Side-chain substitutions in a nanobody directed at a Tse2 toxin domain

The starting design is a 117-residue nanobody (VHH), modelled against one helix and the nearby loops and strands of a Tse2 ADP-ribosyltransferase toxin domain-containing protein from Gammaproteobacteria. All structures and binding outcomes here come from computation, with none measured.

Target: MFPKEFFIVPEELFRLGNSTSPKLSNVRQRDVDTTEINGIRVIIANGKGISVFDKEGINESPMTGWVWRFPPNTKPPVGLKMVQDKPHHYCISPMQNMPIDKFKGLLEEMALKATRVFKKEGKVV

Starting design: QVQLQESGGGLVQAGGSLRLSCAASGSISSIRGMGWYRQAPGKQRELVAVIVSGQIAYADSVKGRFTISRDNAKNTVYLQMDSLRPEDTAVYYCNAFVRGRGYRDYWGQGTQVTVSS

Predicted complex (target, then binder):
Amino acid sequence: MFPKEFFIVPEELFRLGNSTSPKLSNVRQRDVDTTEINGIRVIIANGKGISVFDKEGINESPMTGWVWRFPPNTKPPVGLKMVQDKPHHYCISPMQNMPIDKFKGLLEEMALKATRVFKKEGKVV
Amino acid sequence: QVQLQESGGGLVQAGGSLRLSCAASGSISSIRGMGWYRQAPGKQRELVAVIVSGQIAYADSVKGRFTISRDNAKNTVYLQMDSLRPEDTAVYYCNAFVRGRGYRDYWGQGTQVTVSS
Repeated sequence: MFPKEFFIVPEELFRLGNSTSPKLSNVRQRDVDTTEINGIRVIIANGKGISVFDKEGINESPMTGWVWRFPPNTKPPVGLKMVQDKPHHYCISPMQNMPIDKFKGLLEEMALKATRVFKKEGKVV
Repeated sequence: QVQLQESGGGLVQAGGSLRLSCAASGSISSIRGMGWYRQAPGKQRELVAVIVSGQIAYADSVKGRFTISRDNAKNTVYLQMDSLRPEDTAVYYCNAFVRGRGYRDYWGQGTQVTVSS
């Protein structure tokens, strides 16, 4: 039953990025919910976050780009968790409400735990 | 490197007040934000209050009762806690974060606040 919550990367997971980065800290408006308090944008900890995929999920993506891999049992930085909201899809999510700048910084740390593995030219059949 | 030292926790009766302090030392010029989080037994750590680039945000549960402030000359952040309730009982942690080349997220060791009814 989804969503499922993990405090470790539970299986090898993949992220499409560019040649130098898995692009985790490029947080887009649709990735998370926020509220603004006195000029501070605060991320709401509700299970939304930055998408990563298992092998089947990344192979079914039509997008091109460099594939980055997180090994199983990778420990996210303190303040992040893994949320599986449906088959083959996970979010790297905040554990608690936090300023968006803090969330981006934690994602930069998480990105250092991935390695670039290959360039994807499109959907893998 | 940033070191954080909390002080000011303790035992207080409901309706009382405490003032927490967090002194920062080390490479402090790069700090982007500082704030307070708390963790009650069996619960997840939660945001209490934060200062980011001079702007202040509070969790809804503490608005009007808690006040965060910063003394830049002493590199110290304070949390004035008024009208304390038993549900404010927690370990309070000071946090500082830096953005830039290589993210750094720093925590103090925590200070216990216990509010008795």

Numbering runs sequentially along each chain, without an antibody scheme. The binder's CDR3 lies along the helix: N95 and D105 engage target K102, F97 rests against target D101 and K102, R99 pairs with target D101 and E108, and Y103 covers target G105, L106 and E109. From CDR1, R32 also forms a salt bridge with D101. CDR2 meets target I37, N38, I40 and P99, while framework residues Y37 and L47 touch target Q96 and N97. Each step makes substitutions in the incumbent, the best design so far, and is compared with it.

1. F97Y and G100K, both in CDR3, together give a better predicted binder. Y97 keeps the phenylalanine's contacts with target D101 and K102 and adds a hydrogen bond to D101, while position 100 has no lasting contact as either glycine or lysine. The new bond may contribute, but the substitutions are not tested separately. Both enter the incumbent.

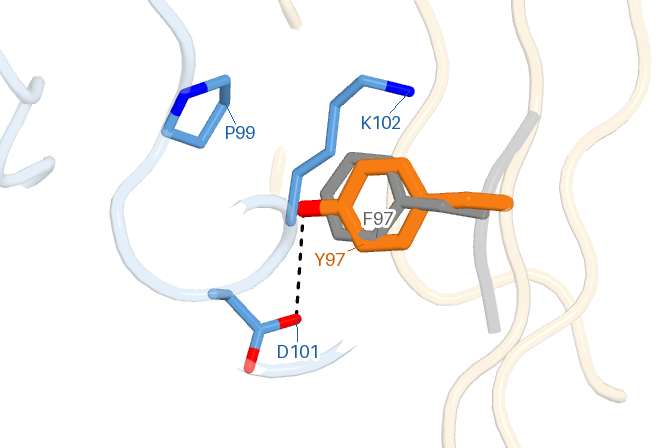
F97Y is shown with target P99, D101 and K102, with the old side chain in gray, the new one in orange and target residues in blue. The close-ups each come from a single predicted structure, whose polar contacts are dashed; the discussion ignores those that don't recur across predictions.

2. With Y103D in CDR3, predicted affinity decreases sharply. The incumbent's tyrosine hydrogen-bonds to target K102 and lies over G105, L106 and E109, whereas the variant cannot be placed reliably. Aspartate probably covers too little of this surface and brings a negative charge close to E109. Y103 stays.

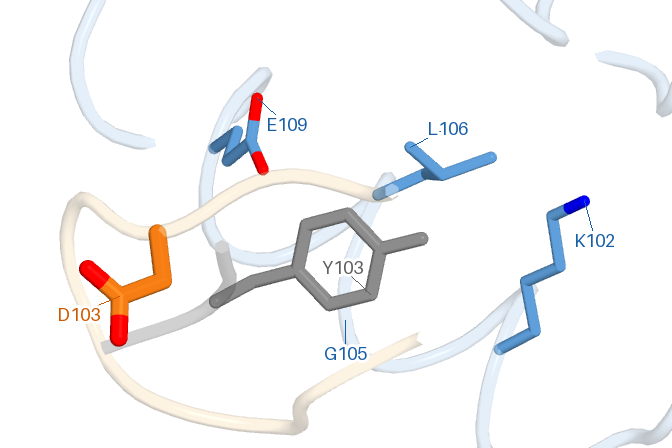
Y103D is shown beside target K102, G105, L106 and E109.

3. R32Y in CDR1 is predicted to be very harmful. The arginine lies against target D101 and forms a salt bridge with it; with tyrosine, no dependable binding arrangement emerges. A neutral ring cannot supply the same charge pairing, which plausibly explains the loss. The incumbent stands.

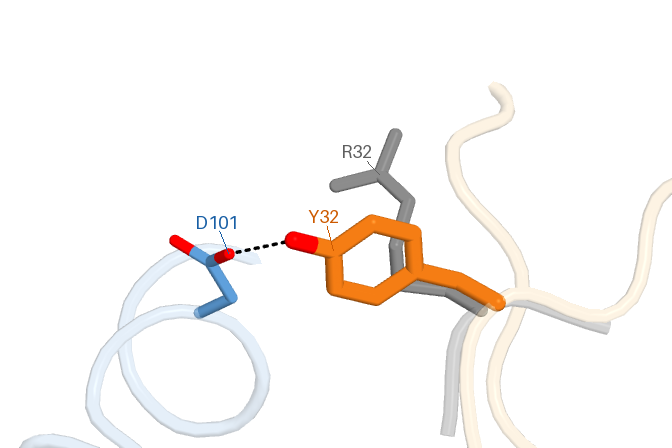
R32Y is shown next to target D101.

4. Q55Y in CDR2 and R99Q in CDR3 jointly make a far poorer predicted binder. In the incumbent, Q55 touches target I40, and R99 runs along target K104 and G105 to pair with D101 and E108. The variant's position is uncertain. Removing a positive charge between acidic residues is a reasonable suspect, although the bulkier residue at 55 may also matter. Neither substitution is kept.

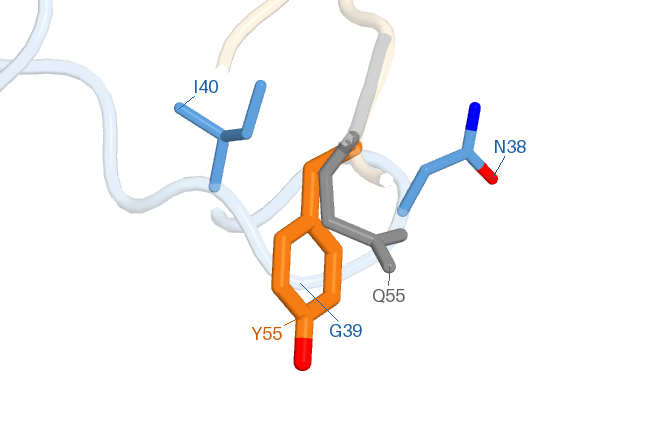
Q55Y is shown near target N38, G39 and I40, with the variant laid onto the earlier design's pose.

5. Predicted affinity increases when G33I in CDR1 is combined with the reversion Y97F. Isoleucine reaches target D101, where glycine made no consistent contact. Residue 97 gives up its contact and hydrogen bond with D101, and now lies against target K102, G105 and L106; binder Y103 also loses its hydrogen bond to K102. Fuller nonpolar coverage of the helix may outweigh these losses, though neither substitution can be credited alone. This variant becomes the incumbent.

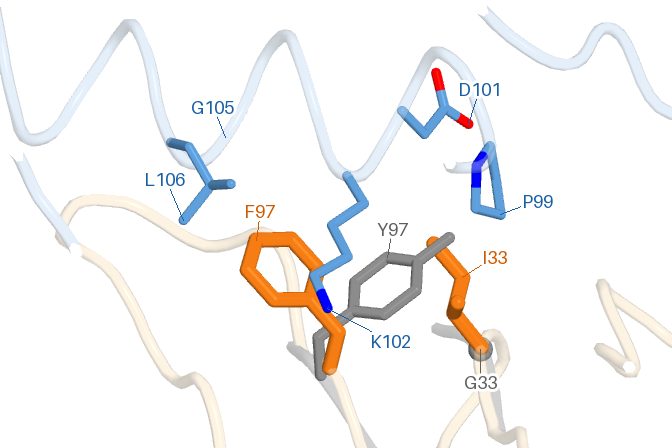
Y97F and G33I are shown among target P99, D101, K102, G105 and L106.

6. After V50I in CDR2, predicted affinity is lower. Valine and isoleucine both rest on target P99, so the contacts do not explain the difference. The extra methyl group may simply fit less well. V50 is retained.

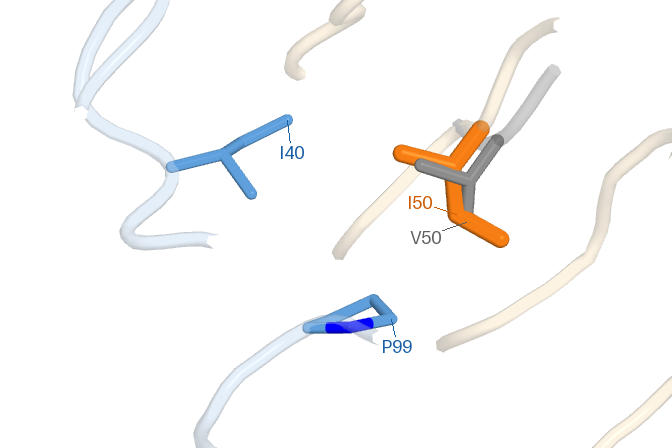
V50I is shown with target I40 and P99.

7. M34A in CDR1 is predicted to be harmless, with no clear gain. Neither side chain engages the target persistently, but contacts shift elsewhere. Binder I33 reaches target P99, binder Y37 hydrogen-bonds to the backbone of target N97, and binder D105 settles against target K102, while binder R99 loses its salt bridge to E108. These changes may roughly cancel. The incumbent keeps M34.

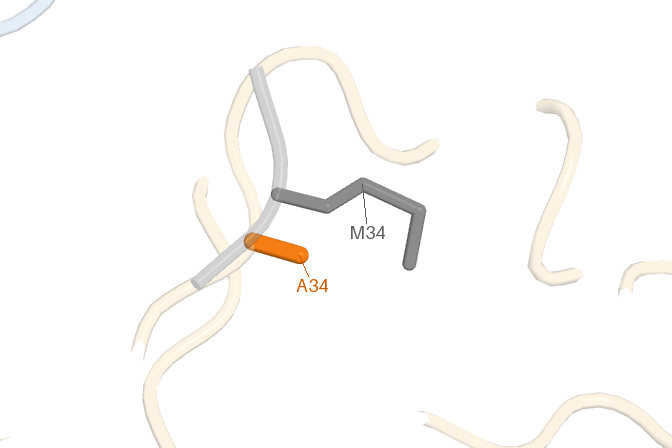
M34A is shown with no target residue close enough to be drawn.

8. D105N in CDR3 is predicted to destabilize the complex severely. The aspartate forms a salt bridge with target K102, and the asparagine variant has no reliably modelled placement. Because the two side chains are nearly the same size, the negative charge appears to be what matters. D105 remains.

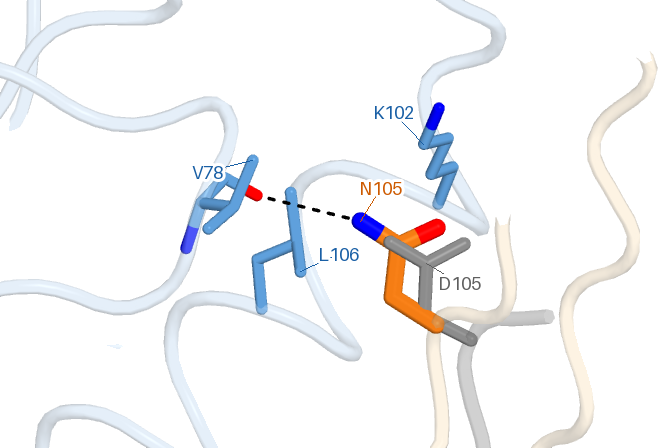
D105N is shown near target V78, K102 and L106.

9. The CDR3 pair N95F and F97W lowers predicted affinity greatly. In the incumbent, N95 hydrogen-bonds to target K102 and F97 lies against K102, G105 and L106; the variant yields no trustworthy pose. Phenylalanine cannot reproduce that hydrogen bond, and two larger side chains may crowd the lysine, but their effects cannot be separated here. Both are discarded.

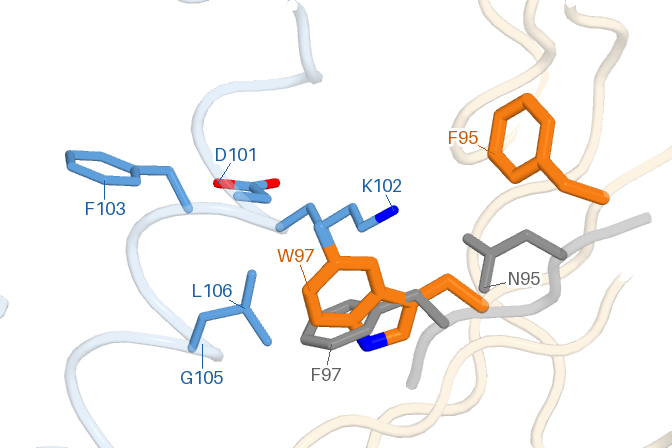
F97W and N95F are shown against target D101, K102, F103, G105 and L106.

10. Combining R32E in CDR1 with F97Y in CDR3 produces a much poorer predicted binder. The salt bridge from residue 32 to target D101 disappears, and the glutamate finds no regular partner. Y97 keeps contact with target K102 but leaves G105 and L106, and binder I33 no longer touches D101. Charge reversal beside D101 is the likelier cause, given step 3 and the presence of Y97 in an earlier incumbent, though it is not isolated. The incumbent is unchanged.

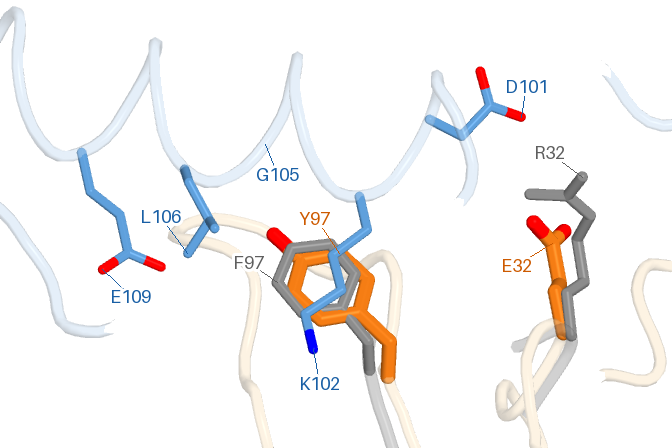
F97Y and R32E are shown with target D101, K102, G105, L106 and E109.

11. N95Y in CDR3 is predicted to be highly harmful. Asparagine hydrogen-bonds to target K102, whereas the tyrosine variant cannot be positioned with confidence. Read with step 9, this suggests that the site suits a compact polar group and has little room for a ring, even one bearing a hydroxyl. N95 is kept.

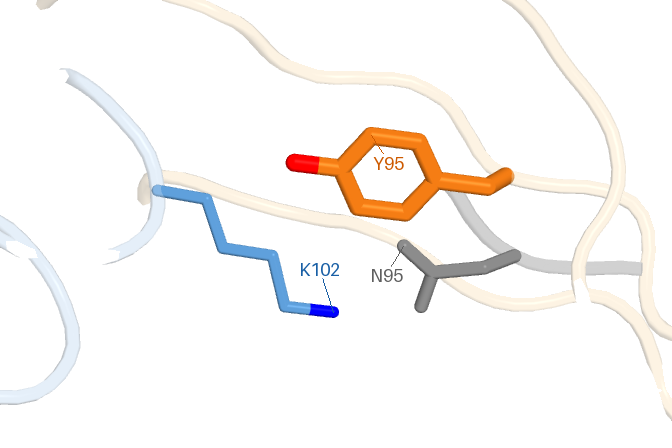
N95Y is shown beside target K102.

12. Y103M in CDR3 is predicted to stabilize the complex. The incumbent's tyrosine touches target E109 and has a backbone hydrogen bond with it. Methionine lacks that bond but lies against both E109 and L106. A flexible nonpolar chain probably fits the leucine better, consistent with the poor result for the short, charged aspartate in step 2. M103 is carried forward.

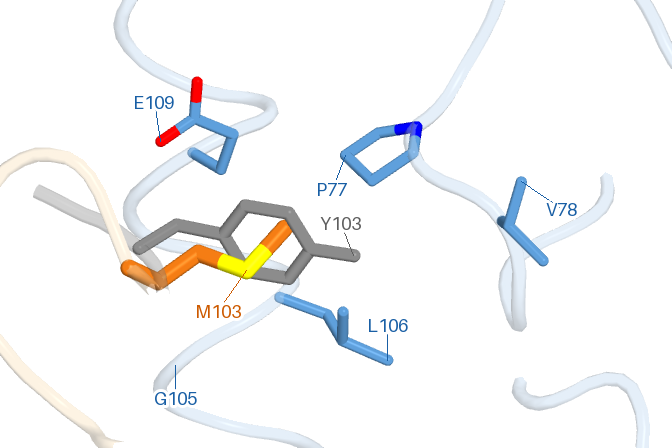
Y103M is shown among target P77, V78, G105, L106 and E109.

13. I33L in CDR1 and V50P in CDR2 leave predicted affinity about the same. Leucine touches target D101 as isoleucine does, and proline keeps the valine's contact with target P99 while also reaching I40. Both appear to preserve the existing fit, although opposing effects could be hidden in the pair. Neither is adopted.

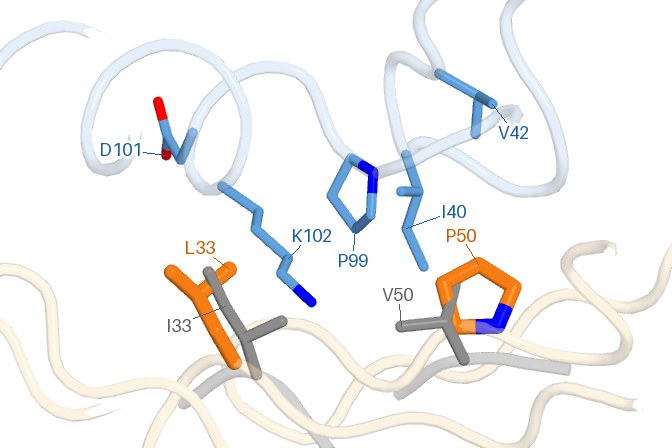
I33L and V50P are shown with target I40, V42, P99, D101 and K102.

14. When I33L is paired with V52D in CDR2, predicted affinity is far lower. In the incumbent, I33 touches target D101 and V52 sits against target I40 and P99; the variant's placement is unresolved. Since L33 is tolerated in step 13, albeit alongside V50P, the probable cause is a carboxylate pressed onto a hydrophobic patch. The incumbent holds.

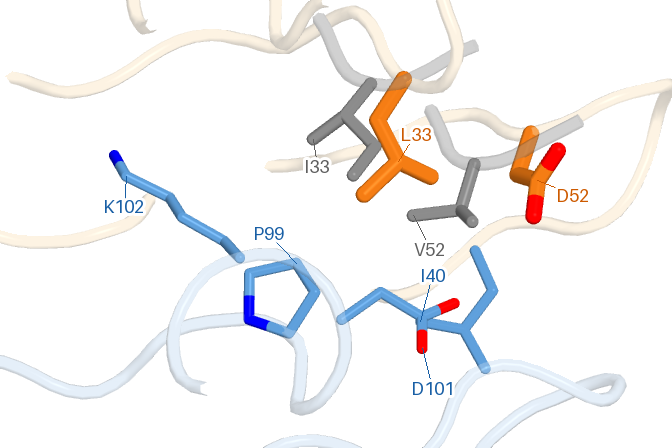
V52D and I33L are shown near target I40, P99, D101 and K102.

15. R99I in CDR3 makes a poorer predicted binder. Arginine forms salt bridges with target D101 and E108 and lies along K104 and G105, whereas isoleucine only grazes D101. Binder I33 gains contact with target K102, evidently without compensating. As in step 4, the loss of a long, positively charged side chain offers a likely explanation. R99 stays.

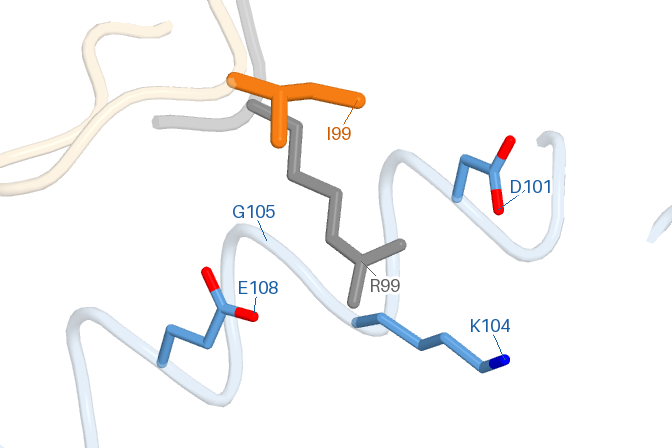
R99I is shown with target D101, K104, G105 and E108.

The best design overall is the incumbent from step 12, which carries G33I, G100K and Y103M, with residue 97 back at its original phenylalanine. It is a far better predicted binder than the starting design, and its interface is modelled with confidence.

Final design: QVQLQESGGGLVQAGGSLRLSCAASGSISSIRIMGWYRQAPGKQRELVAVIVSGQIAYADSVKGRFTISRDNAKNTVYLQMDSLRPEDTAVYYCNAFVRKRGMRDYWGQGTQVTVSS

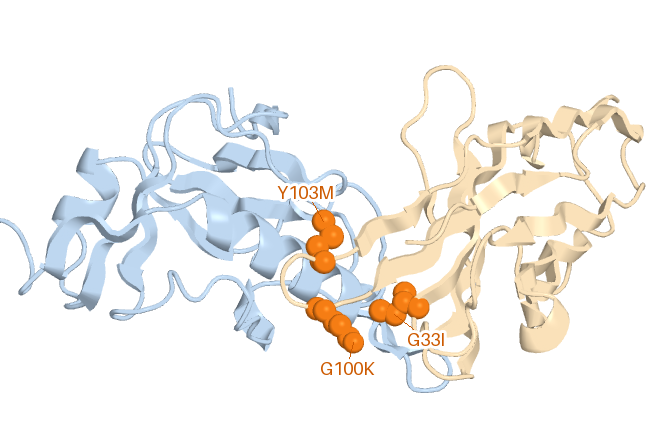
The whole final complex is shown with the target in pale blue, the binder in pale orange and the side chains that differ from the start as orange spheres.

The predictions favor a binder that complements the charges on the target helix. This means arginines at binder positions 32 and 99 facing target D101, with R99 also reaching E108, and a negative D105 and a small polar N95 facing target K102. Around these they favor nonpolar coverage: isoleucine or perhaps leucine at 33, phenylalanine at 97, and methionine at 103 against target L106 and E109. The patch formed by target I40 and P99 appears to suit compact hydrophobic residues at binder positions 50 and 52. Binder positions 34 and 100 make no lasting contact, and the contribution of K100 remains unresolved. The predictions argue against removing the charge at 32, 99 or 105, placing an aromatic ring at 95 or isoleucine at 50, and introducing aspartate at 103 or, probably, at 52.